User: An arginine beside a hydrophobic patch marks this site on SecB, a bacterial protein-export chaperone. What suits it?

Target: MMNEEIKSVLRFENYIVKKVLFEYNLQYNNEEAIDIKFDVDADYCVNEEDGSMQVTLETYVFNGEDKTKYPFSMEMEVVGFFSISNVSEEQIENFKPNAVAILFPYVRALISSYTANANVTPLILPPINVNQLLRSKK

Starting minibinder: MTFKEILEEAKQGKIDIDMLANLLYAFAENDGNEEIIEKLDKADKSDPEELYRLAEEFLKNNGDDFDLDFPPLQ

The two are predicted to dock like this:
């Protein structure tokens, strides 16, 4: 590899849906418009020897103590499989936000598709800075 | 794809606007570019043109020397 320089490369290999929970609230009777309420958590599993990284995004929709306010609740866990070439330990940490940025649109699309198939109003998560959200949770 | 290439594809509708925004946050944070981060925090998230302008501003002031490989969203 003798070109200009060797660049660090983050490659998205695949994802799987690890878990989907959907619970419709048959007692729901709210006449007011509802705002989309959701939360996202991330977990990372890194193998520095081969440069592989797994990112698990756990997304929660309408998940709270007062479930009577929402027509359903939903939880989705998606695992993304990534490889990183030409890496140092510091560079692995720098790529975690990039991996989340790549993976989250798949999660958003899956949630929209699932809610459409569940015959509820399809849920399209708003444009958000997922990495900003994750940083605020530390 | 480099970030410049990602921006060009986003303008063509081939890359999710959320992905572009989150990538810009990640790169700006890694580069210590607090000005771009502050502008992104204040930006109208429903206005893709504002995001494109911020991405172009970032590219003018920063290198584009990494490669992200992912399948295109369809």
């Amino acid at each position: 590899m003798m070109n200009e320089e060797i660049k660090s490369v983050l490659r998205f290999e695949n994802y799987i849906v690890k878990k989907v929970l959907f619970e419709y609230n048959l007692q729901y009777n709210n006449e007011e418009a509802i705002d989309i309420k959701f939360d996202v958590d991330a977990d990372y599993c890194v193998n520095e020897e081969d440069g592989s990284m797994q990112v698990t995004l756990e997304t929660y929709v309408f998940n709270g103590e007062d479930k009577t306010k929402y027509p359903f609740s939903m939880e989705m866990e998606v695992v993304g499989f990534f490889s990183i070439s030409n890496v140092s330990e510091e560079q692995i940490e720098n790529f975690k936000p990039n991996a989340v940025a790549i993976l989250f649109p798949y999660v958003r699309a899956l949630i929209s598709s699932y809610t459409a198939n569940a015959n509820v109003t399809p849920l399209i998560l708003p444009p958000i800075n997922v990495n900003q959200l994750l940083r605020s949770k530390k | 794809m480099t970030f410049k290439e990602i921006l060009e594809e986003a303008k063509q509708g081939k890359i999710d606007i959320d992905m572009l925004a989150n990538l810009l946050y990640a790169f700006a944070e890694n580069d210590g570019n607090e000005e771009i981060i502050e502008k992104l925090d204040k930006a109208d998230k429903s206005d893709p043109e504002e995001l494109y302008r911020l991405a172009e501003e970032f590219l003018k002031n920063n290198g584009d020397d990494f490669d992200l490989d992912f399948p295109p969203l369809q």

Reply: That is SecB's Arg108. A binder helix lies beside it, while a binder strand pairs with SecB's Ser8 to Phe12. All structures and binding effects here are computed, not measured. Each mutant carries swaps in the parent sequence, the best binder so far.

User: I can only afford improvements. Does F27G, F66V, L73F qualify? Phe27 grazes SecB's Asn98, Phe66 its Lys7 and Ser8, and Leu73 rests on its Pro105 and Tyr106.

Reply: It doesn't; predicted binding drops. No reliable bound arrangement emerges, leaving the cause unclear.

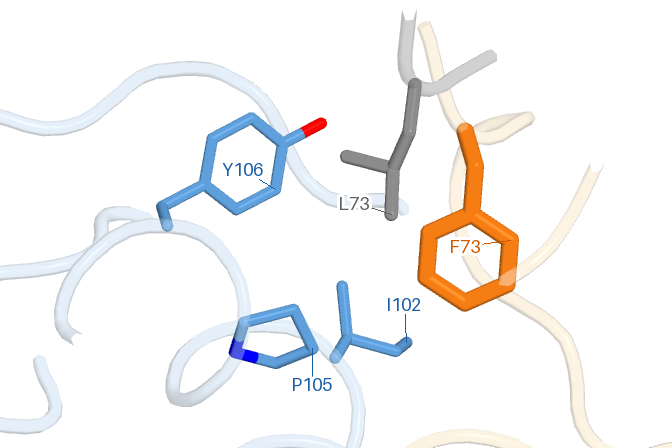
L73F overlaid on the parent's pose near SecB's Pro105 and Tyr106, with the old side chain gray, the new orange and target residues blue. Each close-up shows one of several predicted models, with close polar atoms joined by dashes; a bond that most other predictions lack is treated as absent in the text.

User: Is binding better or worse after D41E, K45L, D67Y? Asp41 hydrogen-bonds to SecB's Gln132, Lys45 brushes its Pro127, and Asp67 pairs with its strand.

Reply: Better, by prediction, so this becomes the parent sequence. Glu41 meets SecB's Gln132, Leu45 covers its Pro127 and Ile128, and Tyr67 keeps the backbone pairing while reaching its Lys7. Added nonpolar contact probably helps, though no swap is isolated.

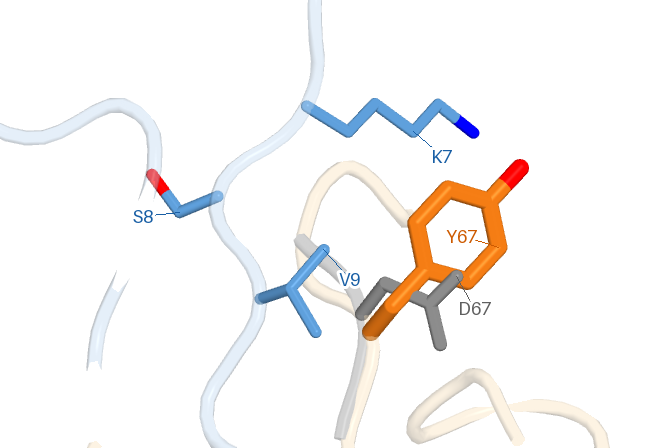
D67Y beside SecB's Lys7, Ser8 and Val9.

User: Does it attach better with D18Y, M19V, E41S, L73P? Asp18 salt-bridges SecB's Arg108, Met19 touches its Ile102 and Pro105, Glu41 its Gln132, and Leu73 its Tyr106.

Reply: No, it is expected to attach less well, and its placement is uncertain. Tyrosine may be too bulky at position 18.

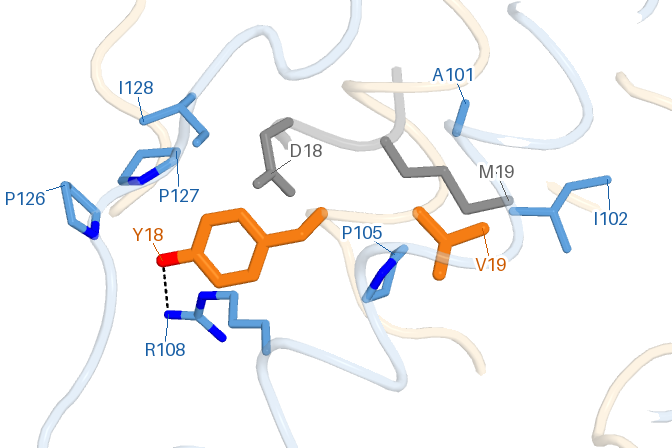
D18Y and M19V near SecB's Ile102, Pro105 and Arg108.

User: Is N22L, Y67D, L68F worth my budget? Asn22 hydrogen-bonds to SecB's backbone at Ile128, Val130 and Asn131; Tyr67 contacts its Lys7 and Val9, Leu68 its Leu10 and Ile102.

Reply: No; predicted binding falls sharply, with no dependable structure. Leucine cannot make asparagine's side-chain hydrogen bonds, a plausible contributor.

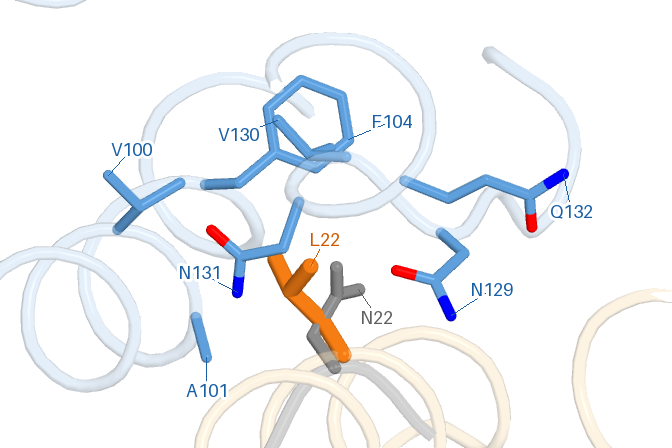
N22L overlaid on the parent's pose near SecB's Val130 and Asn131.

User: Better or worse with D18Q, F66L, L73M? Asp18 pairs with SecB's Arg108, Phe66 touches its Ser8 and Phe95, and Leu73 its Pro105 and Tyr106.

Reply: Far worse, as modelled. The swaps look mild, and without a trustworthy pose the loss stays unexplained.

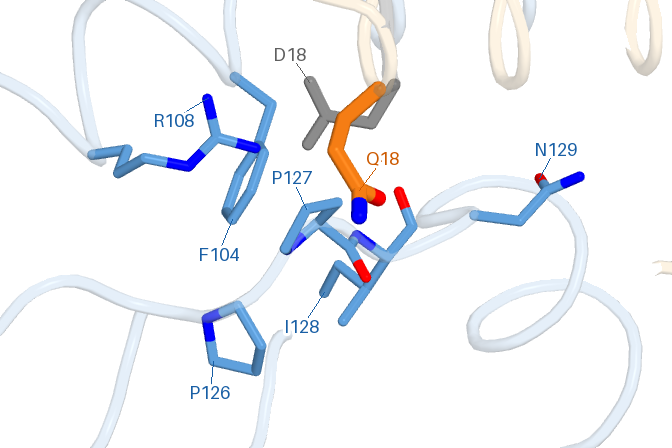
D18Q overlaid on the parent's pose near SecB's Arg108 and Ile128.

User: Does M19D, E41D, D69E improve attachment? Met19 lies against SecB's Ile102 and Pro105, Glu41 against its Gln132, and Asp69 salt-bridges its Arg11.

Reply: No, predicted attachment weakens. The new contacts are unresolved, so no single swap can be blamed.

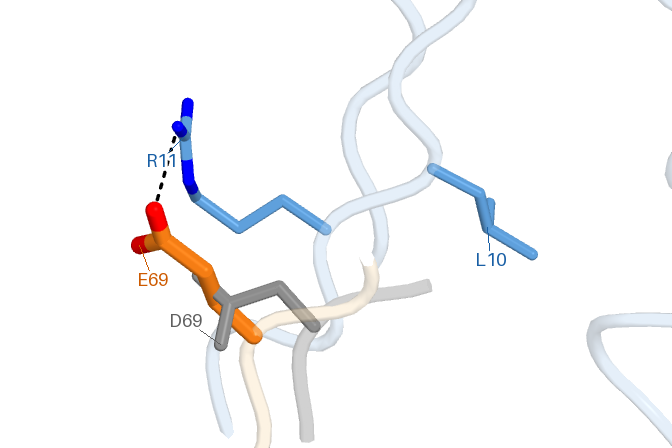
D69E beside SecB's Leu10 and Arg11.

User: Does A26S, E29V, L68K qualify as an improvement? Ala26 nestles against SecB's Pro97 and Asn98, Glu29 salt-bridges its Arg135, and Leu68 contacts its Leu10 and Ile102.

Reply: It doesn't; computed binding drops steeply, without a settled pose. Losing a salt bridge and putting charge among hydrophobic residues could both hurt.

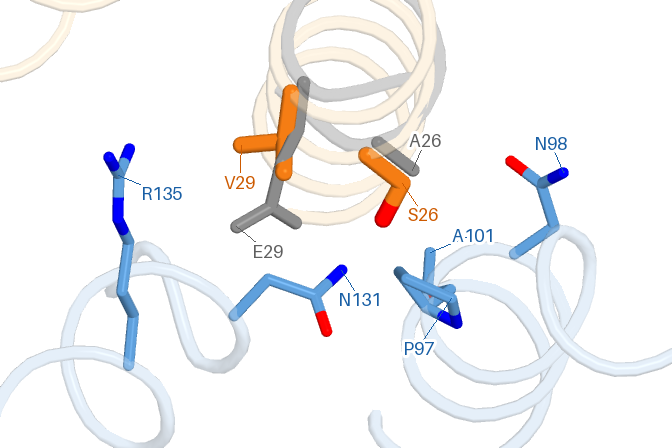
A26S and E29V overlaid on the parent's pose near SecB's Pro97 and Arg135.

User: Would D18S, F66I, D69E bind better or worse? Asp18 and Asp69 salt-bridge SecB's Arg108 and Arg11 respectively, and Phe66 touches its Phe95.

Reply: Better, in the predictions, and all three carry forward. Ser18 loses the salt bridge but still bonds to SecB's Ile128 backbone. Ile66 keeps the old contacts, and Glu69 holds SecB's Arg11 while adding its Val9. Position 18 apparently needs no charge.

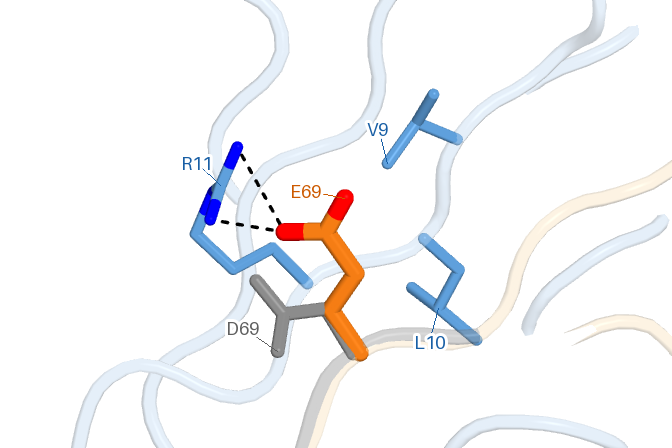
D69E beside SecB's Val9, Leu10 and Arg11.

User: Does it hold tighter after Y25F, E29D, L45F, F70Y? Tyr25 and Glu29 bond to SecB's Arg135, Leu45 touches its Pro127, and Phe70 its Phe12 and Ile102.

Reply: No, the modelled hold is weaker. Phe25 gains SecB's Ile128 but loses its Asn131, Gln132 and Arg135, while the other three keep their partners. The missing hydroxyl may matter, as may two lost bonds to SecB's Ile128 backbone.

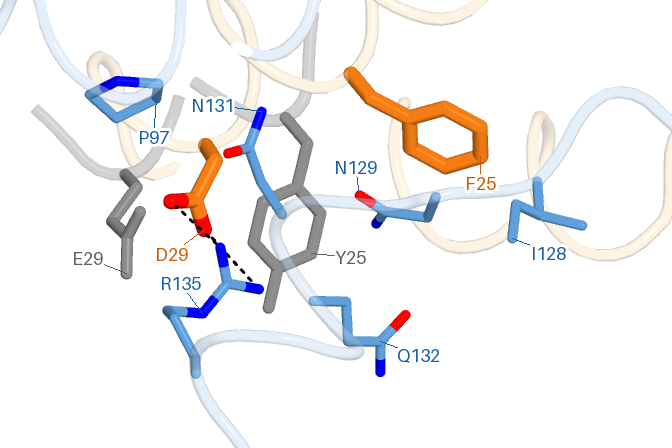
Y25F and E29D near SecB's Asn131, Gln132 and Arg135.

User: Should I spend on D16R, A26V, E69H? Asp16 salt-bridges SecB's Arg108, Glu69 its Arg11, and Ala26 sits against its Pro97 and Asn98.

Reply: No; expected binding plunges, and placement is unreliable. Removing two acids that face arginines may be costly, and valine may crowd position 26.

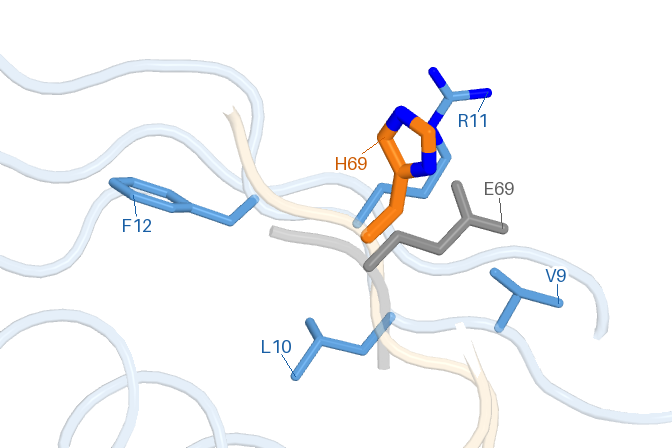
E69H beside SecB's Val9, Arg11 and Phe12.

User: Better or worse after S18E, L40R, E41K, L73V? Ser18 bonds to SecB's Ile128, Leu40 skims its Asn129, Glu41 meets its Gln132, and Leu73 its Pro105 and Tyr106.

Reply: Much worse, by prediction, with no clear pose. Glutamate, like tyrosine and glutamine, may be too long for position 18, although all three mutants also replace binder Leu73.

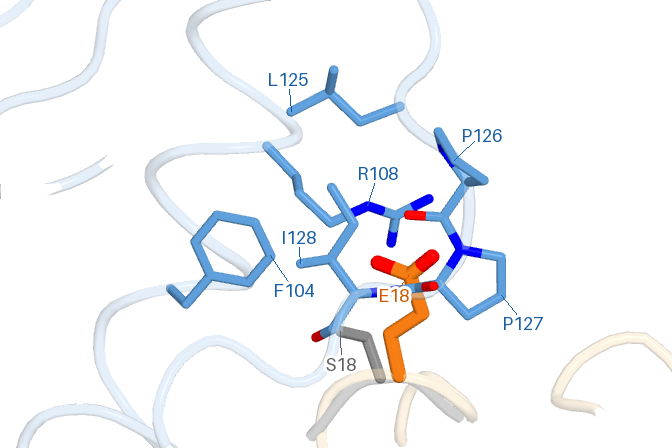
S18E overlaid on the parent's pose near SecB's Arg108 and Pro127.

User: Does S18D, N22F, D65E, Y67D attach better? Ser18 and Asn22 bond to SecB's backbone, Asp65 grazes its Lys7 and Ser8, and Tyr67 covers its Lys7 and Val9.

Reply: No, computed attachment is far weaker and the geometry uncertain. Binder Asn22 again looks important, but both its replacements come with Y67D.

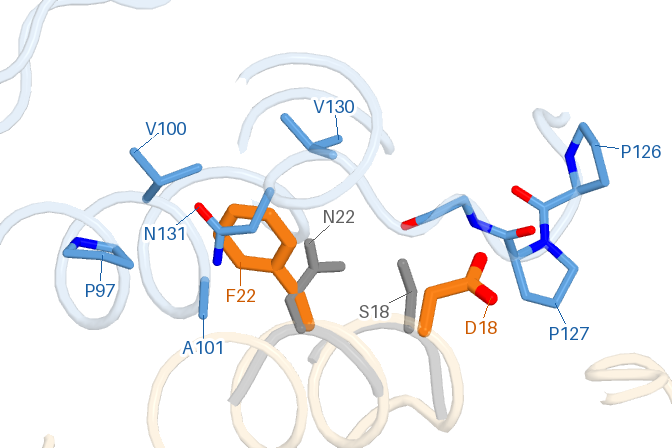
N22F and S18D overlaid on the parent's pose near SecB's Ile128 and Val130.

User: Does F3L, I37V, Y52F make the cut? Phe3 and Tyr52 lack steady target contact, and Ile37 only brushes SecB's Arg135.

Reply: It does; predicted binding rises, giving a new parent sequence. The swapped residues gain no contacts, though binder Leu45 adds SecB's Asn129 and binder Pro71 its Tyr106. The effect is presumably indirect.

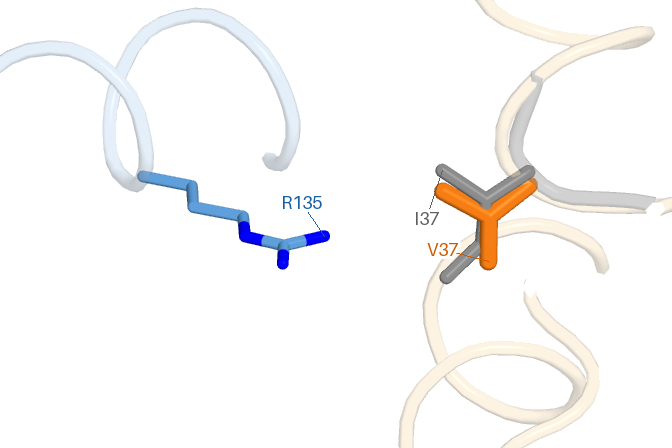
I37V near SecB's Arg135.

User: Stronger or weaker with E41S, L45E, D64G, P72L? Glu41 touches SecB's Gln132, Leu45 its Pro127 and Asn129; Asp64's backbone bonds to its Lys7, and Pro72 skims its Tyr106.

Reply: Weaker, as modelled. Ser41 hardly reaches SecB's Gln132, Glu45 keeps only its Pro127, and Gly64 and Leu72 make no lasting contact. Small losses probably add up.

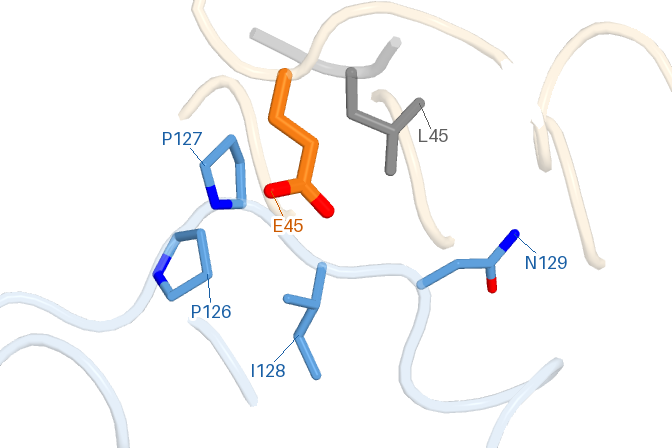
L45E near SecB's Pro127 and Asn129.

User: Is attachment better after Y25P, L45N, L73F? Tyr25 spans SecB's Asn129, Asn131, Gln132 and Arg135, Leu45 meets its Pro127 and Asn129, and Leu73 its Pro105 and Tyr106.

Reply: No, it is predicted to be worse. Pro25 retains only SecB's Asn129, Asn45 bonds to its Pro127 backbone, and Phe73 keeps both partners. Proline likely costs contact and strains the helix.

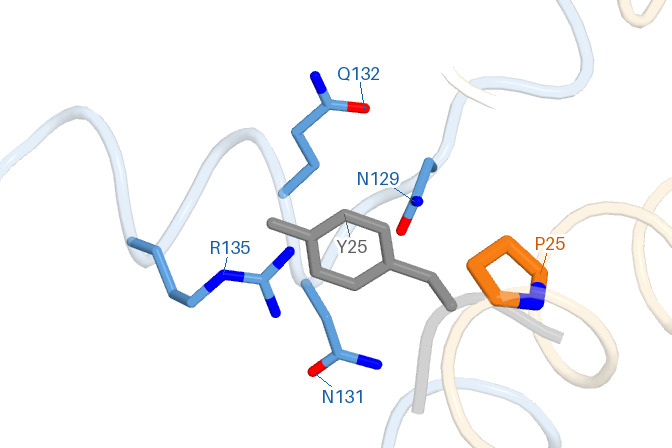
Y25P near SecB's Asn129, Asn131 and Arg135.

User: Does K14R, M19D, L20F, D31K earn my budget? Of the old residues, only Met19 steadily touches SecB, at Ile102 and Pro105.

Reply: It does; predicted binding rises greatly, and this becomes the parent sequence. Asp19 stays against SecB's Pro105 and salt-bridges its Arg108, replacing binder Asp16 in that role. The other three make no steady contact. The bridge may help, but M19D also appears in an earlier losing mutant, so context seems important, perhaps having serine rather than another acid at position 18.

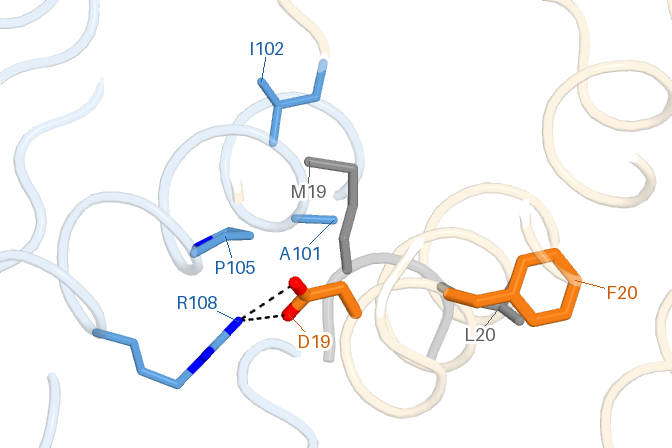
M19D and L20F near SecB's Pro105 and Arg108.

User: Better or worse with L23I, Y67M, F70Y? Leu23 contacts SecB's Ala101, Tyr67 its Lys7 and Val9, and Phe70 its Phe12 and Ile102.

Reply: Neither; expected binding is similar, so the parent sequence stays. Ile23 eases off SecB's Ala101, Met67 loses its Val9, and Tyr70 keeps both partners. Preserved backbone pairing may explain the tolerance.

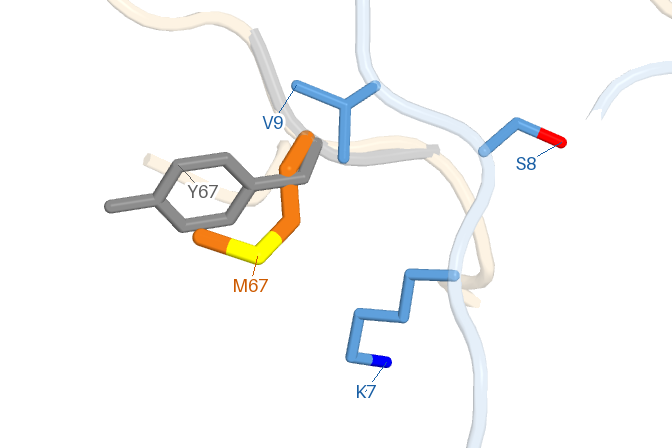
Y67M beside SecB's Lys7, Ser8 and Val9.

User: Which design is best overall?

Reply: The one combining F3L, K14R, D18S, M19D, L20F, D31K, I37V, D41E, K45L, Y52F, F66I, D67Y and D69E. It is predicted to bind far better than the start, with a confidently modelled interface.

Final sequence: MTLKEILEEAKQGRIDISDFANLLYAFAENKGNEEIVEKLEKADLSDPEELFRLAEEFLKNNGDDIYLEFPPLQ

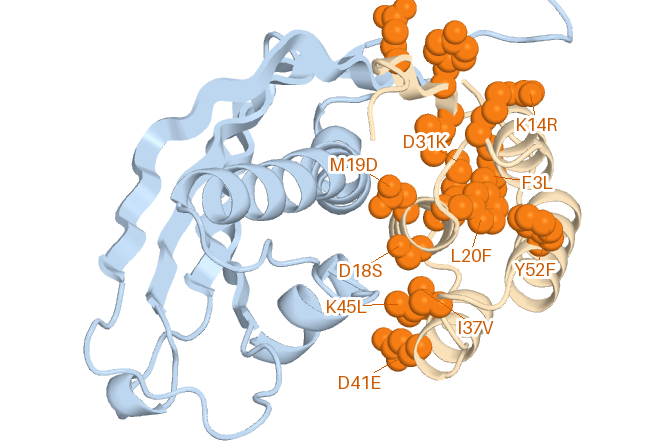
The final complex, with SecB pale blue, the binder pale orange and changed side chains as orange spheres.

User: What does SecB want from a binder?

Reply: The predictions favor a strand paired with SecB's Ser8 to Phe12. It carries hydrophobic side chains at binder positions 66, 68 and 70 for SecB's Phe95, Leu10, Ile102 and Phe12, a large uncharged one at 67, and an acid at 69 for SecB's Arg11.

On the binder helix, they favor small residues at 18 and 26, Asn22 for backbone hydrogen bonds, Tyr25 for broad contact, and acids at 19 (beside Ser18) and 29 for SecB's Arg108 and Arg135. Elsewhere, binder Leu45 covers SecB's Pro127 and binder Glu41 meets its Gln132.

They disfavor bulk at binder position 18, hydrophobic replacements at 22, proline at 25, charge at 68 and replacing Leu73. Because the swaps come in groups, each preference remains an inference.